# Designing a minibinder against holo-[acyl-carrier-protein] synthase

A beta sheet is an awkward surface to grip. Its side chains stand in rows, greasy ones beside polar ones, and most of its backbone hydrogen bonds are already taken. A binder has to cover the hydrocarbon without stranding the polar groups away from water. That was the problem posed by this site on holo-[acyl-carrier-protein] synthase from Bacillales.

Target sequence: MIFGIGLDIQSIAQIDASIRKQGEYFLRRIYTGQEIDYCSSKENASQHFAARWAVKEAFSKAAGTGIARGLCFRDVETVHLKTGQPHIVLYGKALDLCEQHDLRVLVSITHSEEYAAAQIILCSRLEDE

Starting minibinder, 63 residues long: SKYDRIEVLAEPDKNKPGRYFIIIIITVKKTGKKLKLATPNLTKKEARQFLRLIKAQGVEILN

Backbone model:
């Protein structure tokens, strides 16, 4: 059973501009330390930051009204498994929502040179899988 | 908006009868290039629910 879904598309150039303008204060408000370390280690850092921003926005949309006063973006952390597959680690109110409703978080990410896009599905366990 | 259209297609999973992948294709307005996202396999009920929910977000999110 699907609780909610979200889709978001982020301009890599706009994320890059925000990082340049606001610097480390912006990064620390939005991203976890692990996300910053991962993205900053990559040649195309702004692409990876944009992808994670798209995930956080998509999660917020999937949660709908389920998180009062909005989502703390640091509470939705993207990590990569050794296979390269993205995985979501939750904290705070985002975690509370998913535990309360027994929800899994399914993520899909894609990008081009100009944009990153993410899809989030919040769902109860798929019993046949 | 940054894209001309978002297309949503349901494709049967050849290996699991009655299961579907939902494919989201985003056409970028400026370049005409496409971005693709896919769900995991879903039951027919879940696929219908996904399509209903994505349409509810459509105009404000997908334009």

The structures and binding effects here are a prediction model's guesses, presumably sensible ones, and none was measured. Each round edited the best design so far, called the reference, and was compared with it.

Round 1. Changing K to D at position 16 left the design about level with the reference by the score. This binder loop position had no steady contact with the target as either lysine or aspartate, which probably explains why reversing its charge mattered so little. The edit was not kept.

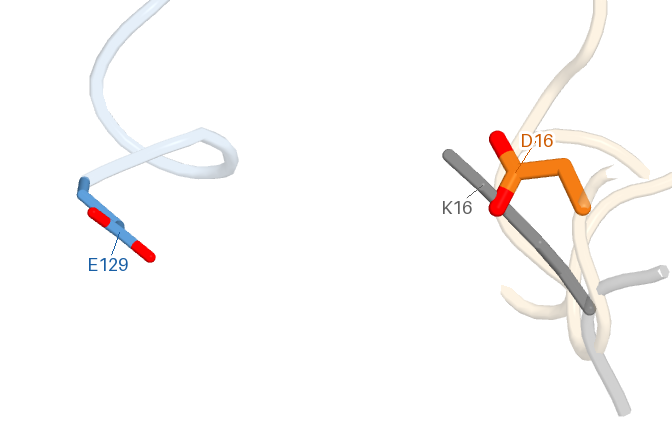
K to D at position 16 with target E129, showing the old side chain in gray, the new one in orange and the target residue in blue. These views use one predicted model apiece and draw its polar contacts as dashes; only those that persist from model to model count as bonds in the text.

Round 2. K to A at position 16 also made no real difference to the score. Alanine found no lasting partner either. With positive, negative and neutral side chains faring alike, the position looked indifferent to charge, and the starting design remained the reference.

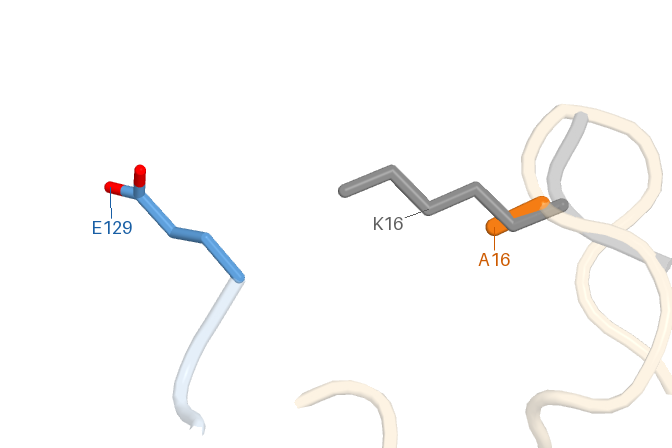
K to A at position 16, with target E129.

Round 3. K to R at position 2, L to K at position 35 and L to G at position 53 gave a design far inferior by the score. In the reference, binder K2 lay against target Y115, binder L35 in the third strand covered target T110, H111 and S112, and binder L53 in the helix met target I2 and I5. The variant could not be placed reliably. Losing both leucines was a plausible cause, though no edit was isolated.

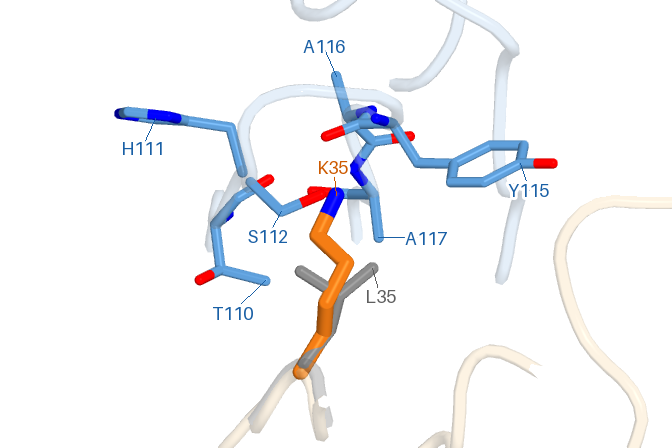
L to K at position 35, overlaid on the earlier design's pose, with target T110, H111, S112 and Y115.

Round 4. Pairing K to F at position 2 with L to G at position 53 proved inferior by the score. The new ring kept the contact with target Y115 and added I9, but the glycine only grazed target I5, and binder F50 lost target I2. Glycine has no side chain to bury and tends to loosen helices, so its cost may have outweighed anything the ring offered.

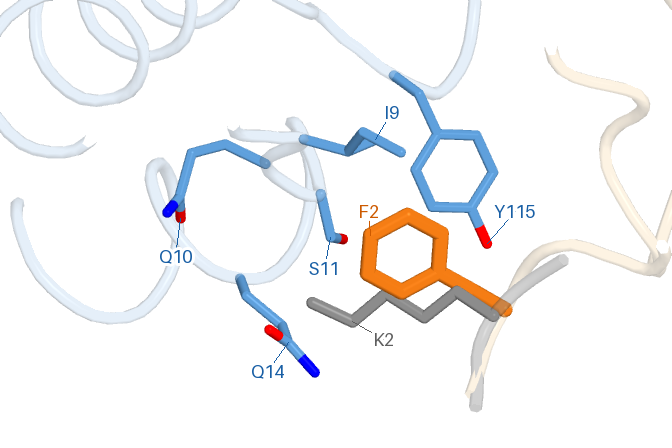
K to F at position 2, with target residues including I9 and Y115.

Round 5. With T to Y at position 39 and E to W at position 46, the design was far inferior by the score. Binder T39, in the third strand, had rested on target I121, and binder E46, in the helix, on target L126. No dependable pose emerged. One or both large rings may have crowded the interface, but there were no new contacts to confirm it.

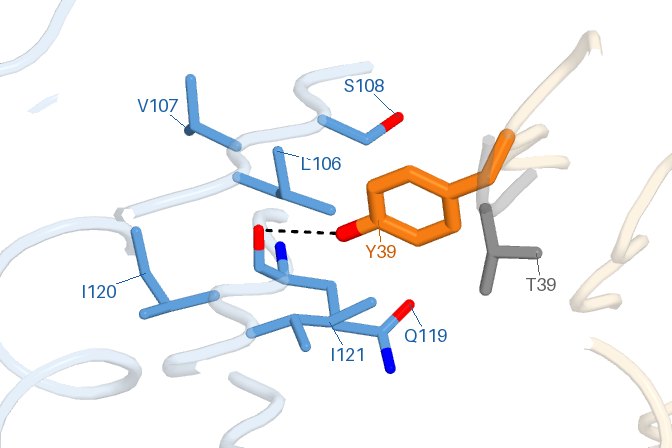
T to Y at position 39, with target L106, S108, Q119 and I121.

Round 6. R to S at position 19 and N to S at position 41 roughly tied with the reference. These binder loop residues had only brushed target D128 and L126, respectively, and neither serine made a steady contact. Such glancing touches near the target's tail seemed dispensable. The reference stayed as it was.

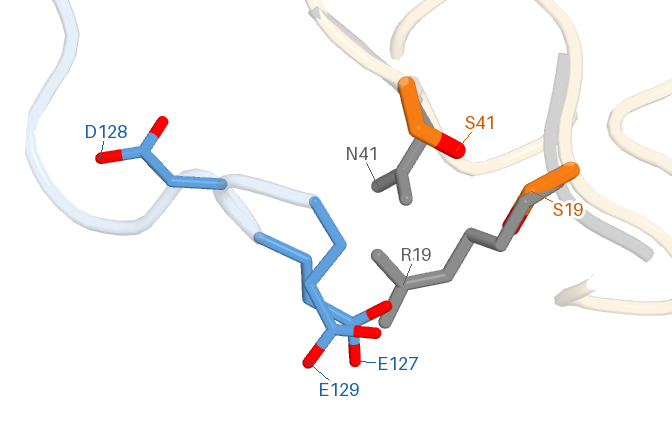
R to S at position 19 and N to S at position 41, with target E127, D128 and E129.

Round 7. The combination of R to E at position 19, L to E at position 35 and E to F at position 46 was inferior by a wide margin. The old residues had touched target D128 (faintly), T110 through S112, and L126, respectively, while the variant had no trustworthy placement. A carboxylate is costly to pull out of water, making position 35 a suspect, although the ring at 46 could also have hurt.

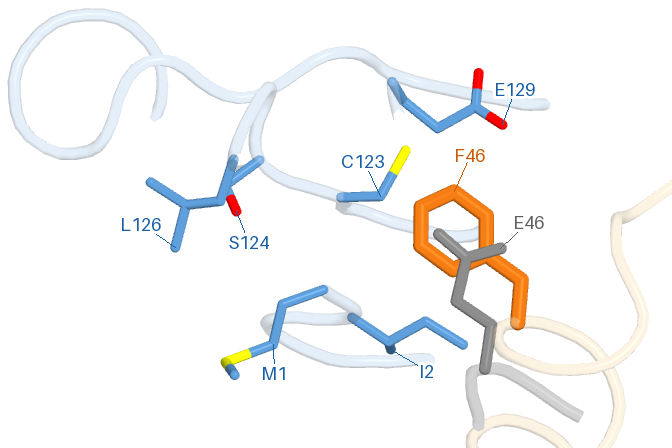
E to F at position 46, with target M1, I2, C123 and L126.

Round 8. After A to S at position 38, the score was essentially unchanged. Both versions of this third-strand residue made only slight contact with target S108 and Q119. The added hydroxyl apparently found nothing useful to do, and the edit was dropped.

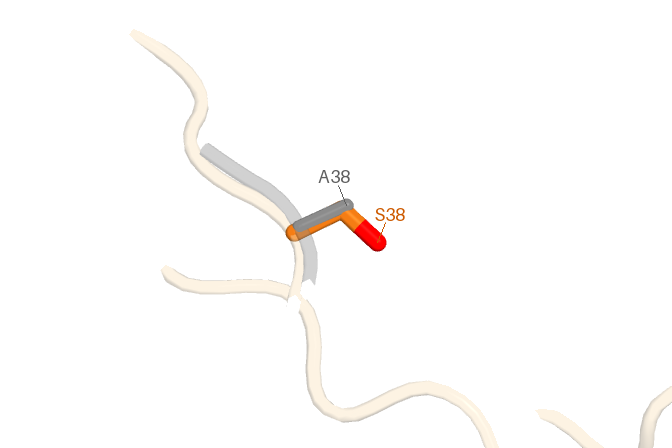
A to S at position 38, with no target residue near enough to draw.

Round 9. L to D at position 35, L to V at position 37 and K to A at position 45 came out far inferior by the score. Binder L37 had stretched across target S108, I109, T110 and A117, whereas binder K45 had merely skimmed target M1. The new pose was too uncertain to read. Charging position 35 while shortening 37 may have undone the third strand's packing.

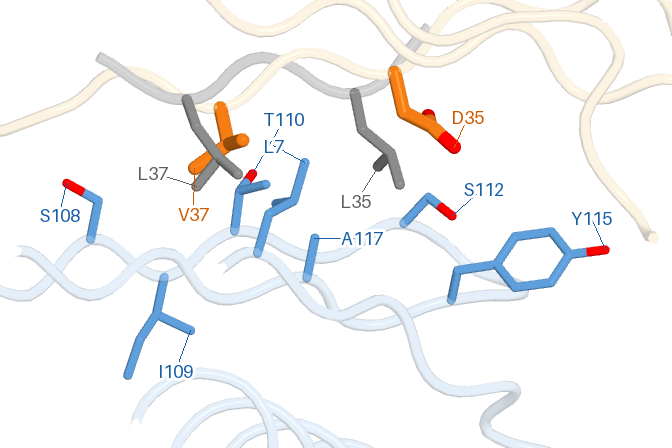
L to V at position 37 and L to D at position 35, with target S108, I109, T110, S112 and A117.

Round 10. Y to F at position 3, I to A at position 26 and Q to F at position 57 were together inferior by the score. Binder F3 reached target L7 as well as I9, but the alanine in the second strand lost the isoleucine's contact with target I9. Binder F57 leaned on target I5, where glutamine had hydrogen-bonded to the backbone. Trimming position 26 may have left a hollow, and binder L35 also slipped off target T110 and H111.

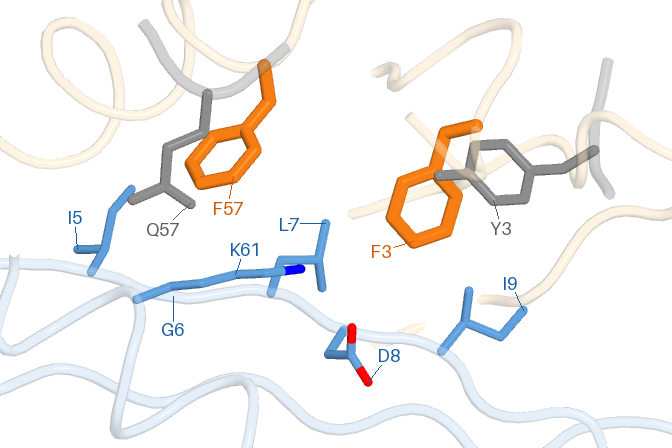
Q to F at position 57 and Y to F at position 3, with target I5, L7 and I9.

Round 11. D to F at position 4 made the design far superior by the score. The aspartate, in the binder's first strand, had made no steady contact, while the phenylalanine settled against target I9 and Y115. An aliphatic chain and an aromatic ring make natural partners for a phenyl group, so burying them likely drove the gain in predicted binding. Binder I24 also picked up target L7 and Q119, and binder L35 reached target Y115, although binder Q57 lost its hydrogen bond. This variant became the reference.

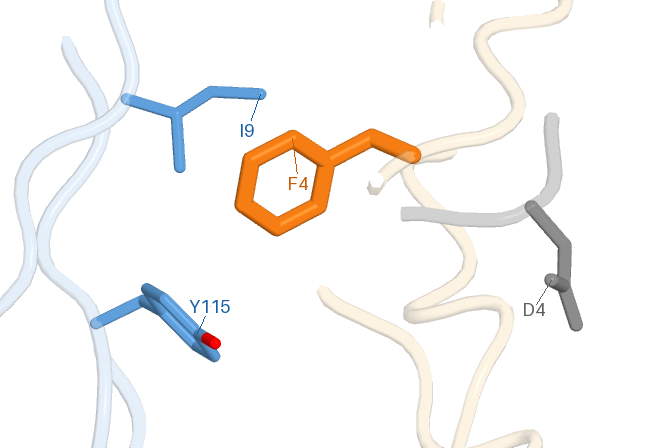
D to F at position 4, with target I9 and Y115.

Round 12. P to S at position 40 with Q to K at position 57 was superior by the score, and both edits were carried forward. The local contacts did not explain it: the loop serine had less contact with target L106 than proline had, and the lysine gave up a faint touch on target I5. Elsewhere, binder I22 gained target I121 and binder L37 gained target A118, so a small resettling may have helped.

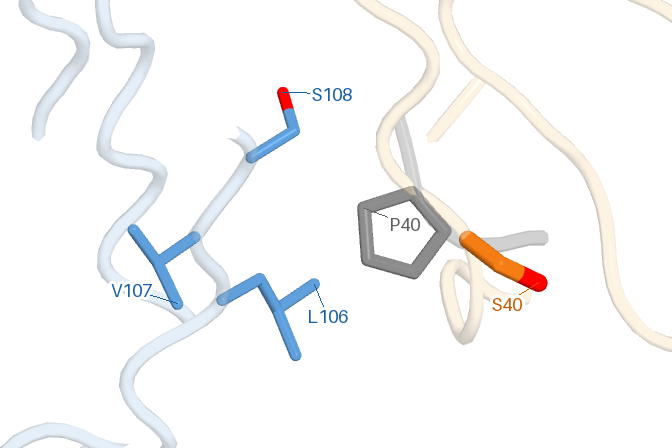
P to S at position 40, with target L106, V107 and S108.

Round 13. K to L at position 36, Q to D at position 49 and F to Y at position 50 scored on a par with the reference and were not kept. Position 36 held its hydrogen bond to target T110, made through the binder's backbone. In the helix, D49 lost glutamine's hydrogen bond to the backbone of target I2, while binder Y50 left target I2 and gained a hydrogen bond to target Q119. Gains and losses may have cancelled.

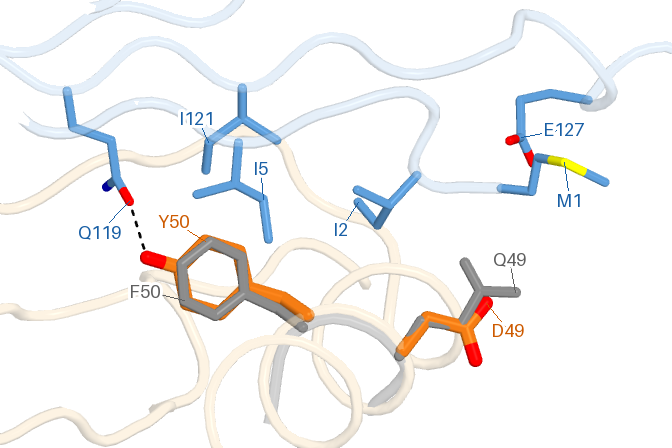
F to Y at position 50 and Q to D at position 49, with target I2, I5, Q119 and I121.

Round 14. A variant carrying L to K at position 35, F to I at position 50 and L to I at position 62 was far inferior by the score. The lysine hydrogen-bonded to the backbone of target H111 but no longer covered T110. Binder I50 kept target I2 and I121 while losing I5. In a binder loop, I62 lost the leucine's packing against target I5 and L7 and its backbone bond to L7. Blame could not be divided, but every design with a charge at 35 had fared badly.

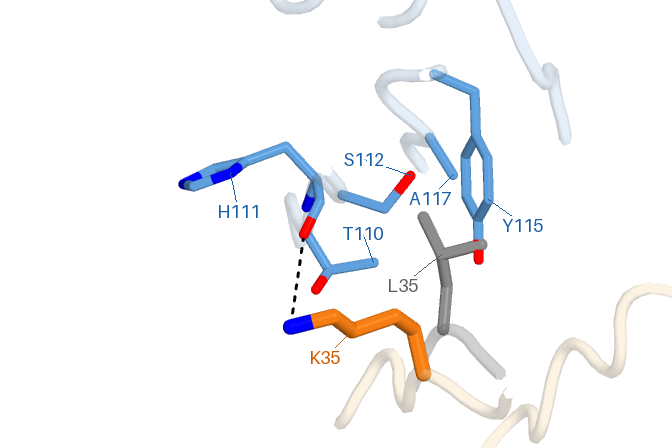
L to K at position 35, with target T110, H111, S112 and Y115.

Round 15. S to P at position 40, F to V at position 50 and I to Y at position 54 produced a design superior by the score, which became the reference. Valine, though smaller, preserved the contacts with target I2, I5 and I121. Binder I54 had lacked a steady partner, whereas tyrosine lay against target I5 and hydrogen-bonded to Q119, suiting a spot where greasy and polar groups meet. The restored proline only brushed target L106 and V107, and binder L62 lost its contacts. Shrinking position 50 may have made room for the ring one helical turn away, but the edits were not tested separately.

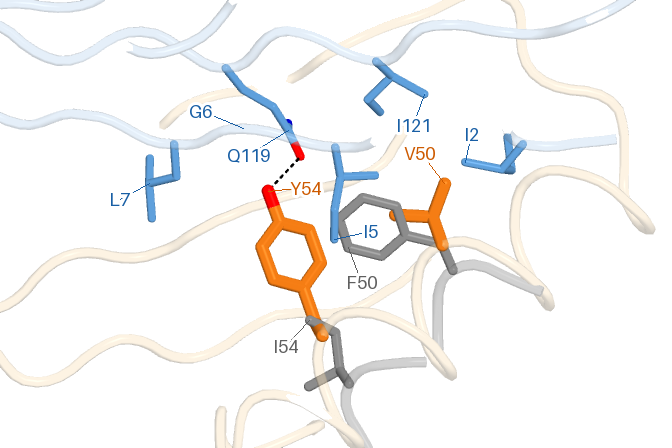
F to V at position 50 and I to Y at position 54, with target I2, I5, Q119 and I121.

Round 16. By the score, L to F at position 42 was inferior. Both side chains in this binder loop sat against target L106 and I121, but with the ring present, binder I22 lost target I121 and binder T39 lost target L106 and V107. The extra bulk probably pushed those residues off the sheet, and leucine stayed.

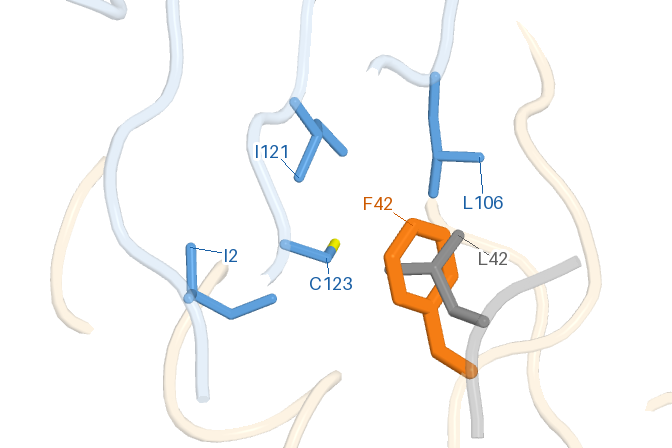
L to F at position 42, with target I2, L106, I121 and C123.

Round 17. L to I at position 35 and K to Y at position 36 finished about even with the reference, which was retained. Isoleucine still covered target T110, S112 and Y115, though not H111, and tyrosine kept the backbone hydrogen bond to target T110. Position 35 seemed to accept another aliphatic shape, while the side chain at 36 appeared to matter little.

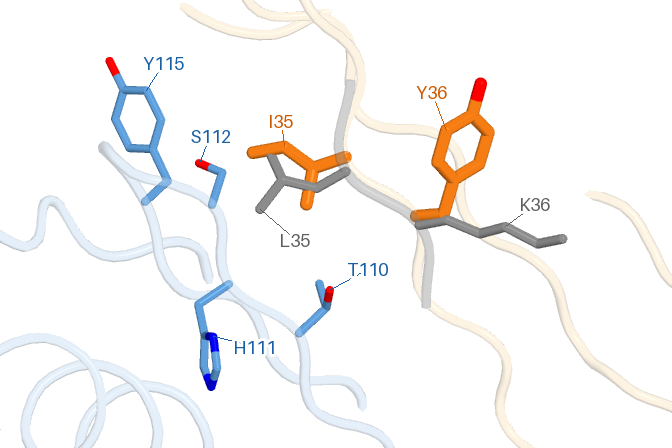
L to I at position 35 and K to Y at position 36, with target T110, H111, S112 and Y115.

The best design overall came from round 15. It was far superior to the start by the score, and its interface was predicted with confidence. It carried D to F at position 4, F to V at position 50, I to Y at position 54 and Q to K at position 57.

Final sequence: SKYFRIEVLAEPDKNKPGRYFIIIIITVKKTGKKLKLATPNLTKKEARQVLRLYKAKGVEILN

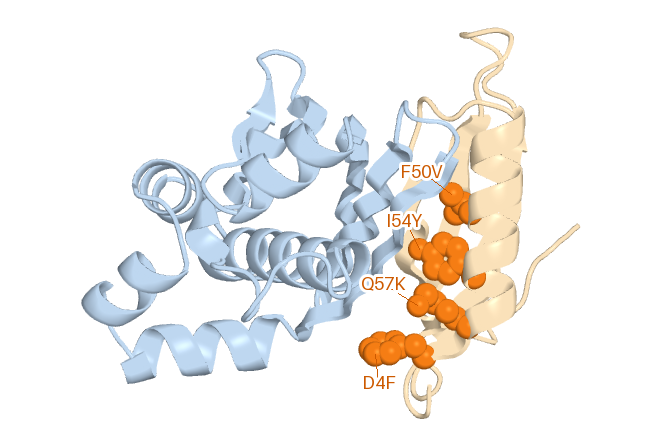
The final complex, with the target in pale blue, the binder in pale orange and side chains that differ from the start as orange spheres.

Against this target, the predictions favored broad hydrophobic cover with a few well-placed hydrogen bonds. The clearest preference was for phenylalanine at binder position 4, against target I9 and Y115. Along the binder's third strand, the favored arrangement had leucine or isoleucine at 35, leucine at 37, a backbone hydrogen bond from 36 to target T110, and a small threonine at 39 bonding to target S108 and Q119. On the helix, V50 and L53 covered target I2 and I5, binder Y54 offered a ring to target I5 and a hydroxyl to Q119, and binder E46 formed a salt bridge with target R104.

Binder positions 16, 19, 38 and 41 tolerated the edits tried. The predictions disfavored enlarging the leucine at 42 to phenylalanine and, on evidence from combined edits only, a charge at 35, glycine at 53, alanine at 26 and large rings at 39 or 46.